Antibody Fv mutants against a molybdopterin synthase sulfur carrier subunit

A phenylalanine on the last strand of the target sits amid the site, with residues from both antibody chains gathered around its ring. The target is the sulfur carrier subunit of molybdopterin synthase from Pseudomonadota, and the binder is an antibody Fv. Every structure and outcome here is computed, and none has been checked by experiment.

Target sequence: MIRILYFASLRERLGSDGETVSDAPGSVAALRAALAARGGDWQQAFAGDQRVLVAVNQEMADDASLLKDGDEVGFFPPVTGG

Starting Fv, heavy and light chains: VH: QVQLQESGPGLVAPSQSLSITCTVSGFSLSSSNVNWVRQPPGKGLEWLGMIRGDGGTSYNSALKSRLSISKDNSKSQVFLKMNSLHTDDTARYYCARNRVLALGYWGQGTTLTVSS VL: DIVLTQSPASLSASVGETVTITCRASGNIDYNLAWYQQKQGKSPQLLVYYTSLLQDGVPSRFSGSGSGTQYSLKINSLQPEDFGSYYCQHKYKGLGTFGGGTKLEIK

Backbone model:
């Protein structure tokens, strides 16, 4: 079981502040693909050119990061123009 | 609601050891990272270290030889231990939990005075 | 180890002014920078994480920006509650460091 949290403007874009996924993917890449496969707002956020950023257990992570039961995955929007 | 509360001895002699406890509520220590930060009187913030949900630790390199962070998940407690205290270790000590990547939740801090 | 240099160390400004505080890193920190506000006698409070993302409840008059080694916090139209100390922090893969702080005082 993986706990997902959505932060900042991503919460409004997805209409959710978080969810639990019982079928834990093996990696962040797999989780991202599963979320994008939902279509709609998830596809736009997770399959788009400006991909949302990820933290695993409150530390910066990437697509290669492995996921295990009990992990917390936070998604937040990319930096836009700085 | 996430809460953190520090408690410690208040006054300790030089060369002795410090033990400060952070008691938490509103979240599980098994899935959260807890950090220690100190602030000497009239000075800035100094990060000391952290303990991860899985028990892994990271420390400020300048203090690493004197620091130990541990926890008891069942008691919702995180422990900071520091050996070989100096008067320069006089500070307010905070525990703080990450929100996303940064320290979004802070305790009120507890003051340690190191004095003969 | 990354060293963060904040400037200015102290700053006086009036309500309604716009101020900018800078944080320079000794090496590339790749957007991994946060900003905190600390009012006297209080715990620090998170304002901005990952360079430019506002923490929930932080007014939009606060904005963060930067890249590489140069980062800034901008406060538009200062309010009385904005006076206090500001700290930048770099934190990445379990390692962290704070800048030296900037004290913002009412003129």
């Amino acid at each position: 079981m993986i706990r997902i949290l959505y932060f900042a403007s991503l919460r409004e874009r997805l209409g959710s502040d978080g969810e639990t996924v019982s079928d834990a993917p093996g990696s962040v890449a797999a989780l991202r693909a599963a979320l994008a496969a939902r279509g709609g707002d998830w596809q736009q956020a997770f399959a788009g050119d400006q991909r949302v950023l990820v933290a695993v257990n409150q530390e910066m992570a990437d697509d290669a990061s492995l996921l295990k039961d009990g992990d917390e995955v936070g998604f937040f929007p990319p930096v836009t123009g700085g | 609601q996430v809460q953190l509360q520090e408690s410690g001895p208040g006054l300790v002699a030089p060369s002795q050891s410090l033990s400060i406890t952070c008691t938490v509520s509103g979240f599980s220590l098994s899935s959260s990272n807890v950090n220690w930060v100190r602030q000497p009187p009239g000075k800035g913030l100094e990060w000391l270290g952290m303990i991860r949900g899985d028990g892994g630790t990271s420390y400020n390199s300048a203090l690493k030889s004197r620091l130990s962070i541990s926890k008891d998940n069942s008691k919702s407690q995180v422990f900071l231990k520091m050996n070989s205290l100096h008067t320069d270790d006089t500070a307010r000590y905070y525990c703080a939990r990450n929100r996303v990547l940064a320290l979004g939740y802070w305790g009120q801090g507890t003051t340690l005075t190191v004095s003969s | 180890d990354i060293v963060l240099t904040q400037s200015p160390a102290s700053l006086s400004a009036s309500v309604g002014e716009t101020v900018t505080i800078t944080c320079r890193a000794s090496g590339n920190i790749d957007y991994n920078l946060a900003w905190y506000q600390q009012k006297q006698g209080k715990s620090p409070q998170l304002l901005v994480y990952y360079t430019s993302l506002l923490q929930d409840g932080v007014p939009s008059r606060f904005s963060g920006s930067g890249s590489g080694t140069q980062y800034s916090l901008k406060i538009n139209s200062l309010q009385p509650e904005d006076f206090g100390s500001y700290y930048c922090q770099h934190k990445y893969k379990g390692l962290g460091t704070f800048g030296g702080g900037t004290k913002l005082e009412i003129k």

Numbering runs sequentially along each chain. That phenylalanine is target Phe76, which forms a hydrophobic surface with Phe7, Leu53, Ala55, Met60 and Val79. Beside it runs a polar stretch of target loop, Asn57, Gln58 and Glu59. Each mutant is made from, and compared with, the best design so far, called the template.

1. Light leucine 53 to arginine, in CDR-L2, is predicted to bind worse. The leucine rests against target Phe76 and Pro77. Arginine gives up that packing and instead hydrogen bonds to the backbone of target Pro77 and Pro78. Elsewhere, heavy Leu101 loses touch with target Ala55, and heavy Arg99 is no longer close to target Arg11. Hydrogen bonds from a long, flexible side chain apparently do not repay the loss of all its nonpolar contact. The starting design remains the template.

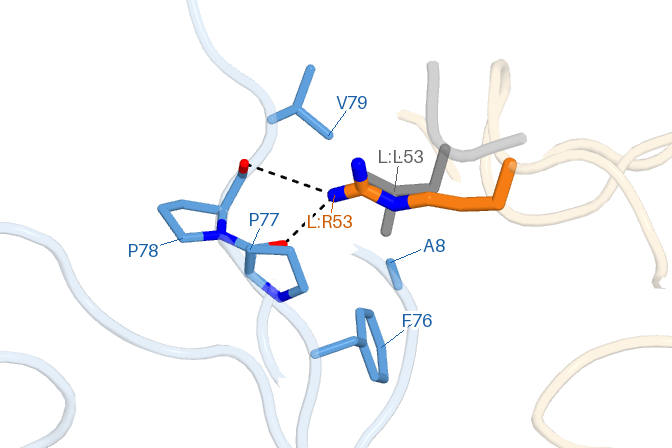
Light leucine 53 to arginine near target Phe76, Pro77 and Pro78, with the old side chain in gray, the new one in orange and target residues in blue. Throughout, dashed lines are the polar contacts of just the one model drawn; the discussion ignores those that don't recur across predictions.

2. With heavy arginine 99 to lysine, in CDR-H3, predicted binding is about the same. The arginine lies near Arg11 on a target helix, placing like charges together. Lysine makes no consistent contact with the target. It keeps the positive charge and adds no interaction, which may be why little changes. The mutation is not kept.

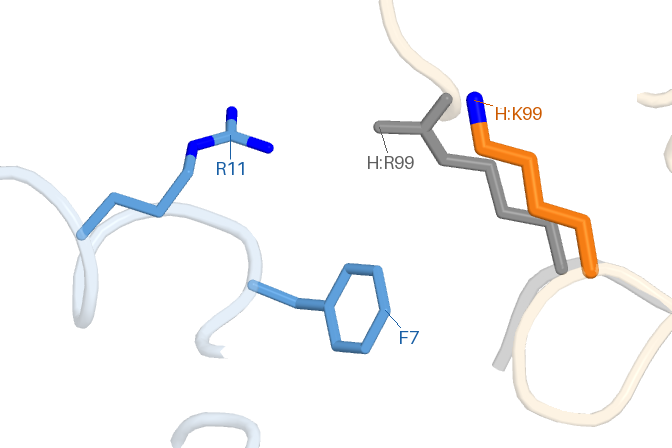
Heavy arginine 99 to lysine, with target Phe7 and Arg11.

3. Heavy asparagine 33 to lysine, in CDR-H1, gives a mutant predicted to bind far worse. The asparagine hydrogen bonds to the backbone of target Asn57, while its own backbone bonds to target Gln58. The mutant cannot be placed on the target with confidence, so there are no new contacts to read. A long, charged side chain plausibly fits poorly where a neutral amide meets this loop. The template is unchanged.

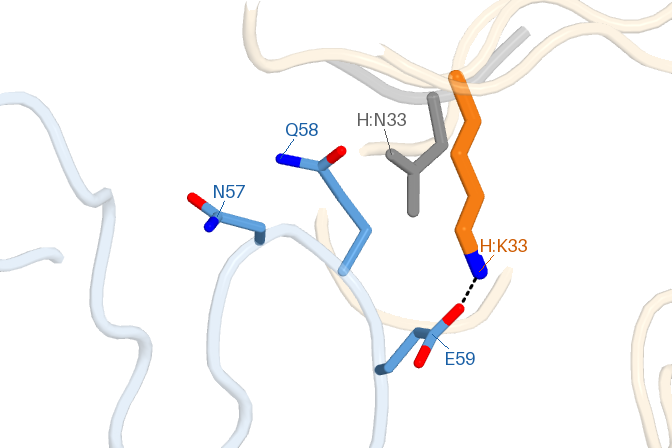
Heavy asparagine 33 to lysine, beside target Asn57, Gln58 and Glu59.

4. Changing heavy methionine 50 to lysine, in CDR-H2, makes predicted binding worse. Methionine only grazes target Glu59, and lysine forms a salt bridge with it. However, heavy Arg52 loses its own salt bridge to that glutamate, heavy Leu101 leaves target Ala55, and light Tyr92 leaves target Met60. The lysine seems to replace an existing charge pair at the cost of nearby packing. Methionine stays.

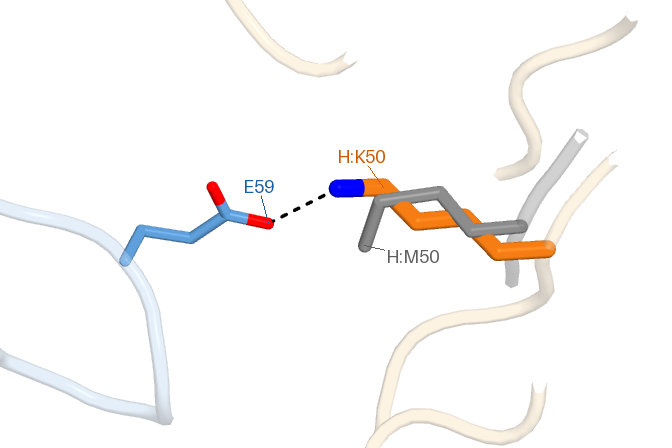
Heavy methionine 50 to lysine, with target Glu59.

5. Light tyrosine 92 to phenylalanine, in CDR-L3, leaves predicted binding essentially level. Tyrosine lies against target Met60, whereas phenylalanine makes only glancing contact. The backbone hydrogen bond from light Gly94 to target Glu59 also disappears. Neither loss shows in the outcome, suggesting that the hydroxyl and these contacts contribute little. With nothing gained, the template keeps tyrosine.

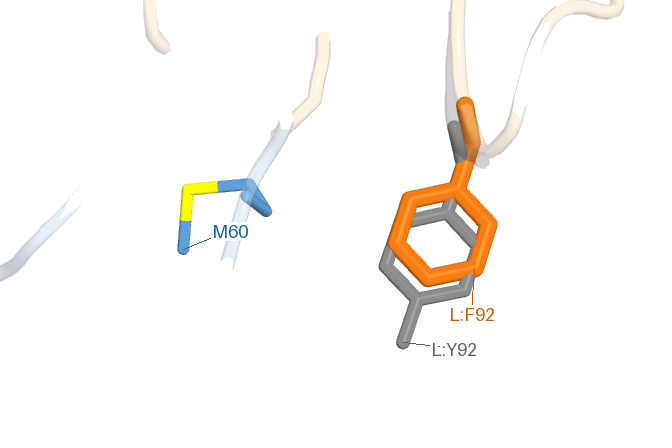
Light tyrosine 92 to phenylalanine, with target Met60.

6. The mutant carrying heavy leucine 101 to glycine, in CDR-H3, is predicted to bind far worse. This leucine nestles among target Ala55, Glu59, Met60 and Phe76, linking the hydrophobic surface to the polar loop. With glycine, no reliable complex emerges. Removing the side chain probably leaves a gap in the middle of the interface, and it may also loosen CDR-H3. Leucine is retained.

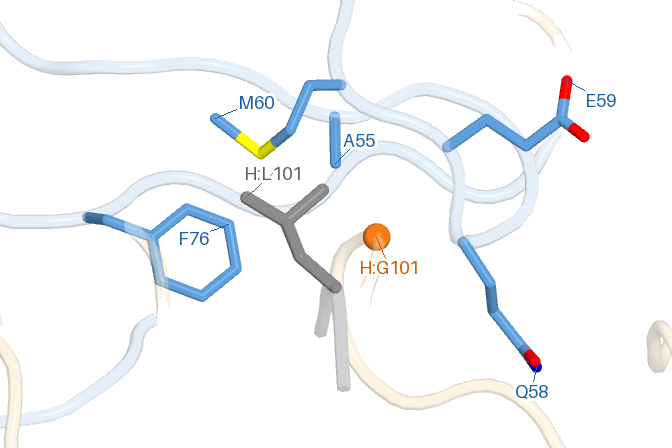
Heavy leucine 101 to glycine, among target Ala55, Glu59, Met60 and Phe76.

7. Heavy valine 100 to phenylalanine together with light serine 52 to aspartate is predicted to bind far worse. The valine, in CDR-H3, sits against target Phe7 and Phe76, and the serine, in CDR-L2, just brushes target Val79. The mutant's position on the target is too uncertain to interpret. A large ring could crowd the phenylalanines, and a carboxylate could be ill suited beside a valine, but this mutant cannot separate those possibilities. Neither mutation is kept.

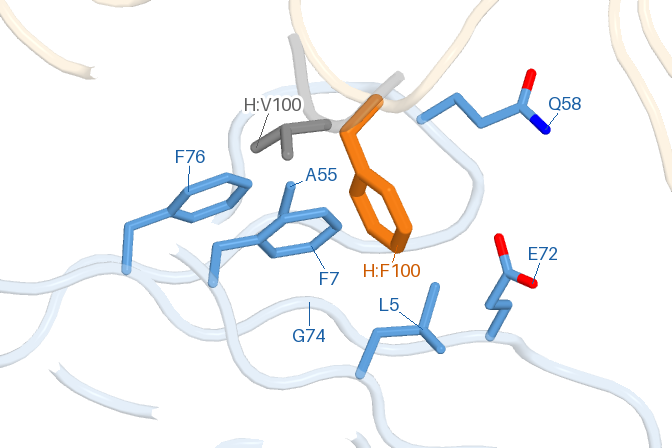
Heavy valine 100 to phenylalanine, with target Phe7, Ala55 and Phe76 among the surrounding residues.

8. Light leucine 53 to histidine is predicted to bind better. Histidine gives up the leucine's contact with target Phe76, but it stays against Pro77 and adds a hydrogen bond to that proline's backbone. Arginine in mutant 1 also reached this backbone, yet lost the packing. The likely advantage of a compact polar ring is that it can do both jobs at once. This mutant becomes the template.

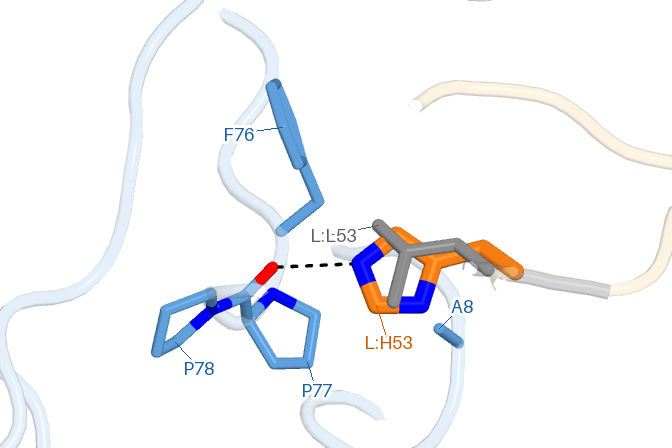
Light leucine 53 to histidine, near target Ala8, Phe76, Pro77 and Pro78.

9. For light tyrosine 50 to arginine, in CDR-L2, the prediction is worse binding. The tyrosine spreads across target Leu53, Met60, Phe76 and Val79. Arginine touches the same residues, and light Lys93 even gains contact with target Glu59, so the contacts alone do not explain the result. Presumably an aromatic ring suits this nonpolar surface better than a charged group that has no partner there. Tyrosine stays in the template.

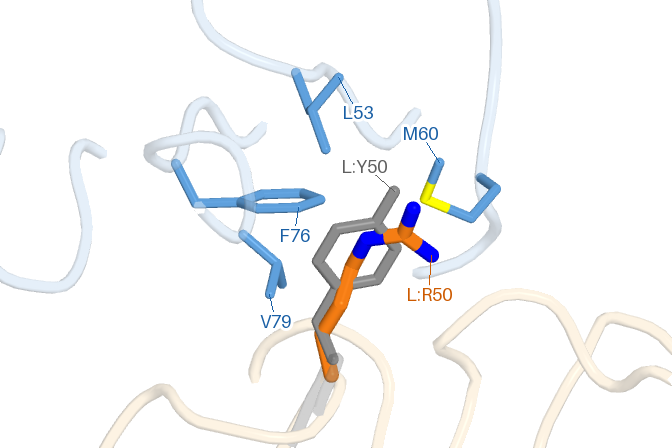
Light tyrosine 50 to arginine, against target Leu53, Met60, Phe76 and Val79.

10. Light asparagine 32 to phenylalanine, in CDR-L1, is predicted to bind far worse. The asparagine makes only marginal contact with target Met60, and the mutant yields no trustworthy binding arrangement. Phenylalanine generally pairs well with methionine, but there may be no room for a ring here. Light contact with the target need not mean empty space. The mutation is dropped.

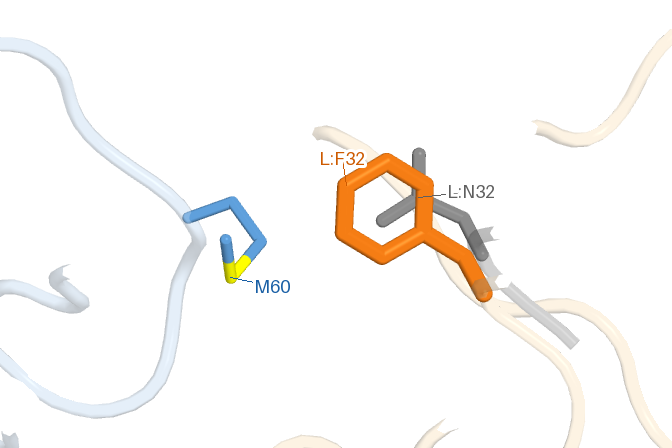
Light asparagine 32 to phenylalanine, with target Met60.

11. Predicted binding is worse after light tyrosine 31 to serine, also in CDR-L1. The tyrosine leans on Val79 in the target's C-terminal tail, and serine scarcely reaches it. The ring appears to supply useful nonpolar contact that a small polar side chain cannot. The template is unchanged.

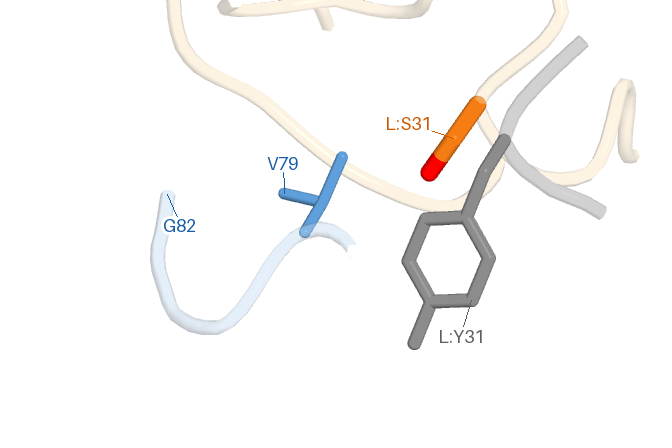
Light tyrosine 31 to serine, with target Val79 and Gly82.

12. Light tyrosine 31 to aspartate is predicted to bind far worse. The tyrosine's contact with target Val79 is again at stake, and this time the complex cannot be modelled with confidence. Aspartate removes the ring, as serine does, and also brings a negative charge toward a hydrophobic residue and the nearby target C-terminus. That could account for the larger drop. Tyrosine is kept.

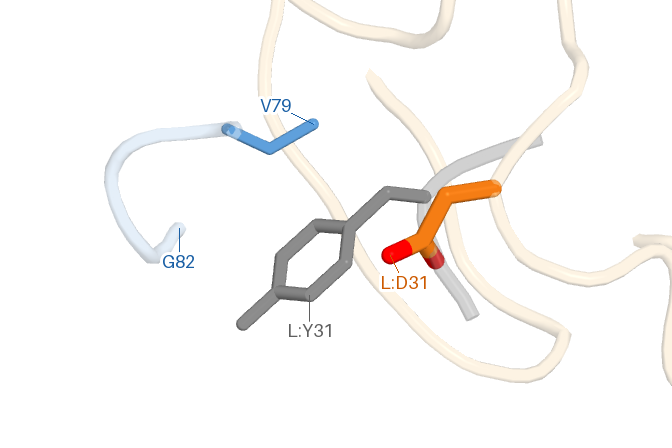
Light tyrosine 31 to aspartate, with target Val79 and Gly82.

13. Combining heavy arginine 99 to methionine with light asparagine 32 to valine gives a mutant predicted to bind worse. Methionine removes the positive charge near target Arg11 and settles against target Phe7. Valine, like the asparagine, only skims target Met60. Light Tyr49 gains a hydrogen bond to the backbone of target Ala8, and light His53 gains contact with the same alanine. These changes look favorable and do not explain the decline, which cannot be assigned to either mutation. Both are set aside.

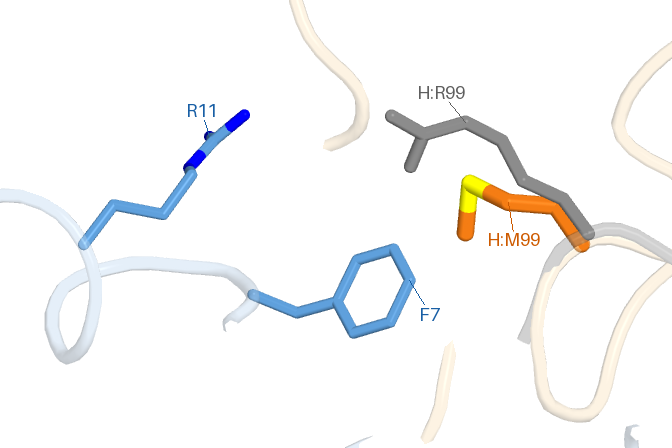
Heavy arginine 99 to methionine, with target Phe7 and Arg11.

14. With heavy asparagine 33 to glutamine, the Fv is predicted to bind better. The backbone hydrogen bond to target Gln58 persists, while the side-chain bond to the backbone of target Asn57 is lost. Nothing in these contacts accounts for the gain. Taken with the lysine of mutant 3, the result suggests that this position accepts extra length in a neutral amide but not a long cation, and that the Asn57 bond is dispensable. This is the new template, carrying light His53 and heavy Gln33.

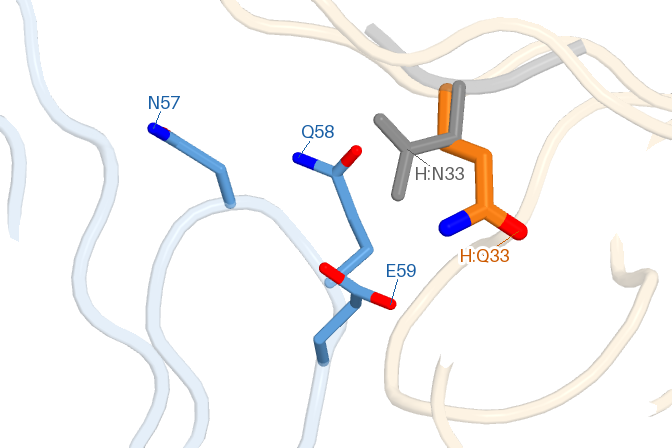
Heavy asparagine 33 to glutamine, beside target Asn57, Gln58 and Glu59.

15. Heavy serine 31 to asparagine together with heavy arginine 99 to glutamine is predicted to bind better. In CDR-H1, the asparagine keeps the serine's backbone hydrogen bond to target Gln58 and adds a bond to the backbone of target Gly70. In CDR-H3, glutamine preserves the contact that the arginine makes with target Phe7 in this template, without a like charge near Arg11. Either change could help, and neither is tested alone. Mutant 13 also removes that charge, so its removal does not guarantee a gain. Both mutations enter the template.

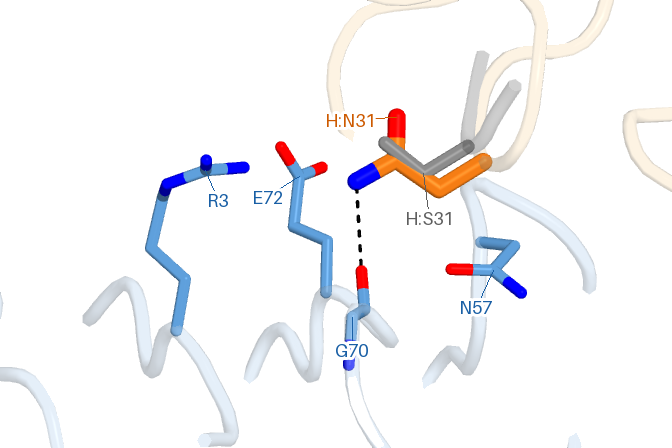
Heavy serine 31 to asparagine, near target Asn57, Gly70 and Glu72.

16. Heavy valine 100 to phenylalanine, on its own, is predicted to bind far worse. The ring keeps the valine's contacts with target Phe7 and Phe76 and extends to Ala55 and Gly74. Meanwhile heavy Asn31 loses its hydrogen bonds to target Gln58 and Gly70, and heavy Arg97 loses the salt bridge it has in the template with target Glu72. The extra bulk seems to push the heavy chain away from its polar partners. This mutation could therefore be enough to explain mutant 7, although the template differs and light Asp52 remains untested alone. Valine stays.

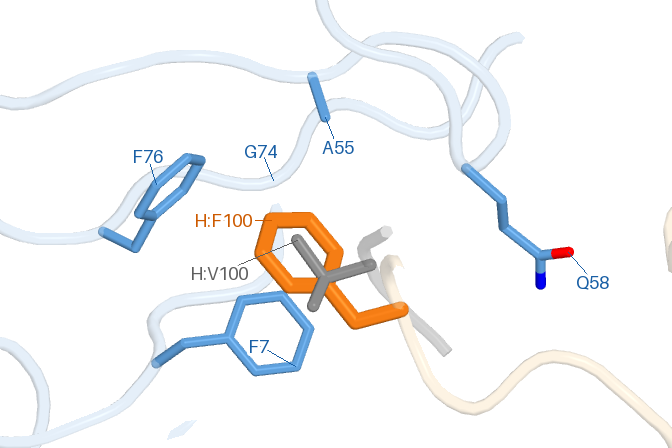
Heavy valine 100 to phenylalanine, among target Phe7, Ala55, Gly74 and Phe76.

The best design overall is mutant 15, which carries heavy Asn31, Gln33 and Gln99 and light His53. It is predicted to bind far better than the starting Fv, and its interface is modelled with confidence.

Final Fv: VH: QVQLQESGPGLVAPSQSLSITCTVSGFSLSNSQVNWVRQPPGKGLEWLGMIRGDGGTSYNSALKSRLSISKDNSKSQVFLKMNSLHTDDTARYYCARNQVLALGYWGQGTTLTVSS VL: DIVLTQSPASLSASVGETVTITCRASGNIDYNLAWYQQKQGKSPQLLVYYTSHLQDGVPSRFSGSGSGTQYSLKINSLQPEDFGSYYCQHKYKGLGTFGGGTKLEIK

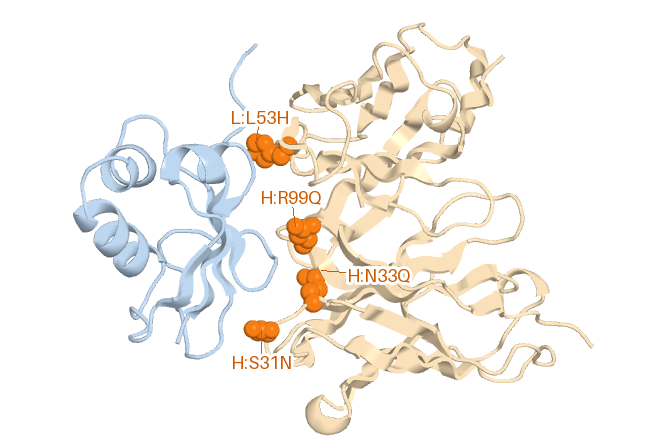
The whole final complex, with the target in pale blue, the Fv in pale orange and the side chains that differ from the start as orange spheres.

On the target's hydrophobic surface, the predictions favor nonpolar side chains of the right size. They favor a small branched valine at heavy 100 against Phe7 and Phe76, and a leucine at heavy 101 against Met60 and Phe76. Aromatic rings suit light 50, across Leu53, Met60, Phe76 and Val79, and light 31, against Val79. At light 92, tyrosine and phenylalanine fare about equally.

Around that surface, the predictions favor polar, largely uncharged residues. These are a histidine at light 53 that both touches and hydrogen bonds to target Pro77, a glutamine at heavy 33 beside target Gln58, and heavy Asn31 and Gln99 as a pair. The best design also keeps heavy Asn98 against target Gln58 and has salt bridges from heavy Arg52 to target Glu59, heavy Arg97 to target Glu72 and light Asp56 to target Arg11, though none of these binder residues is varied.

The predictions disfavor phenylalanine at heavy 100 or light 32, stripping the side chain from heavy 101, and small polar or acidic residues at light 31. They also disfavor new positive charges at heavy 33, heavy 50, light 50 and light 53, even where the charged side chain makes a salt bridge or hydrogen bond of its own.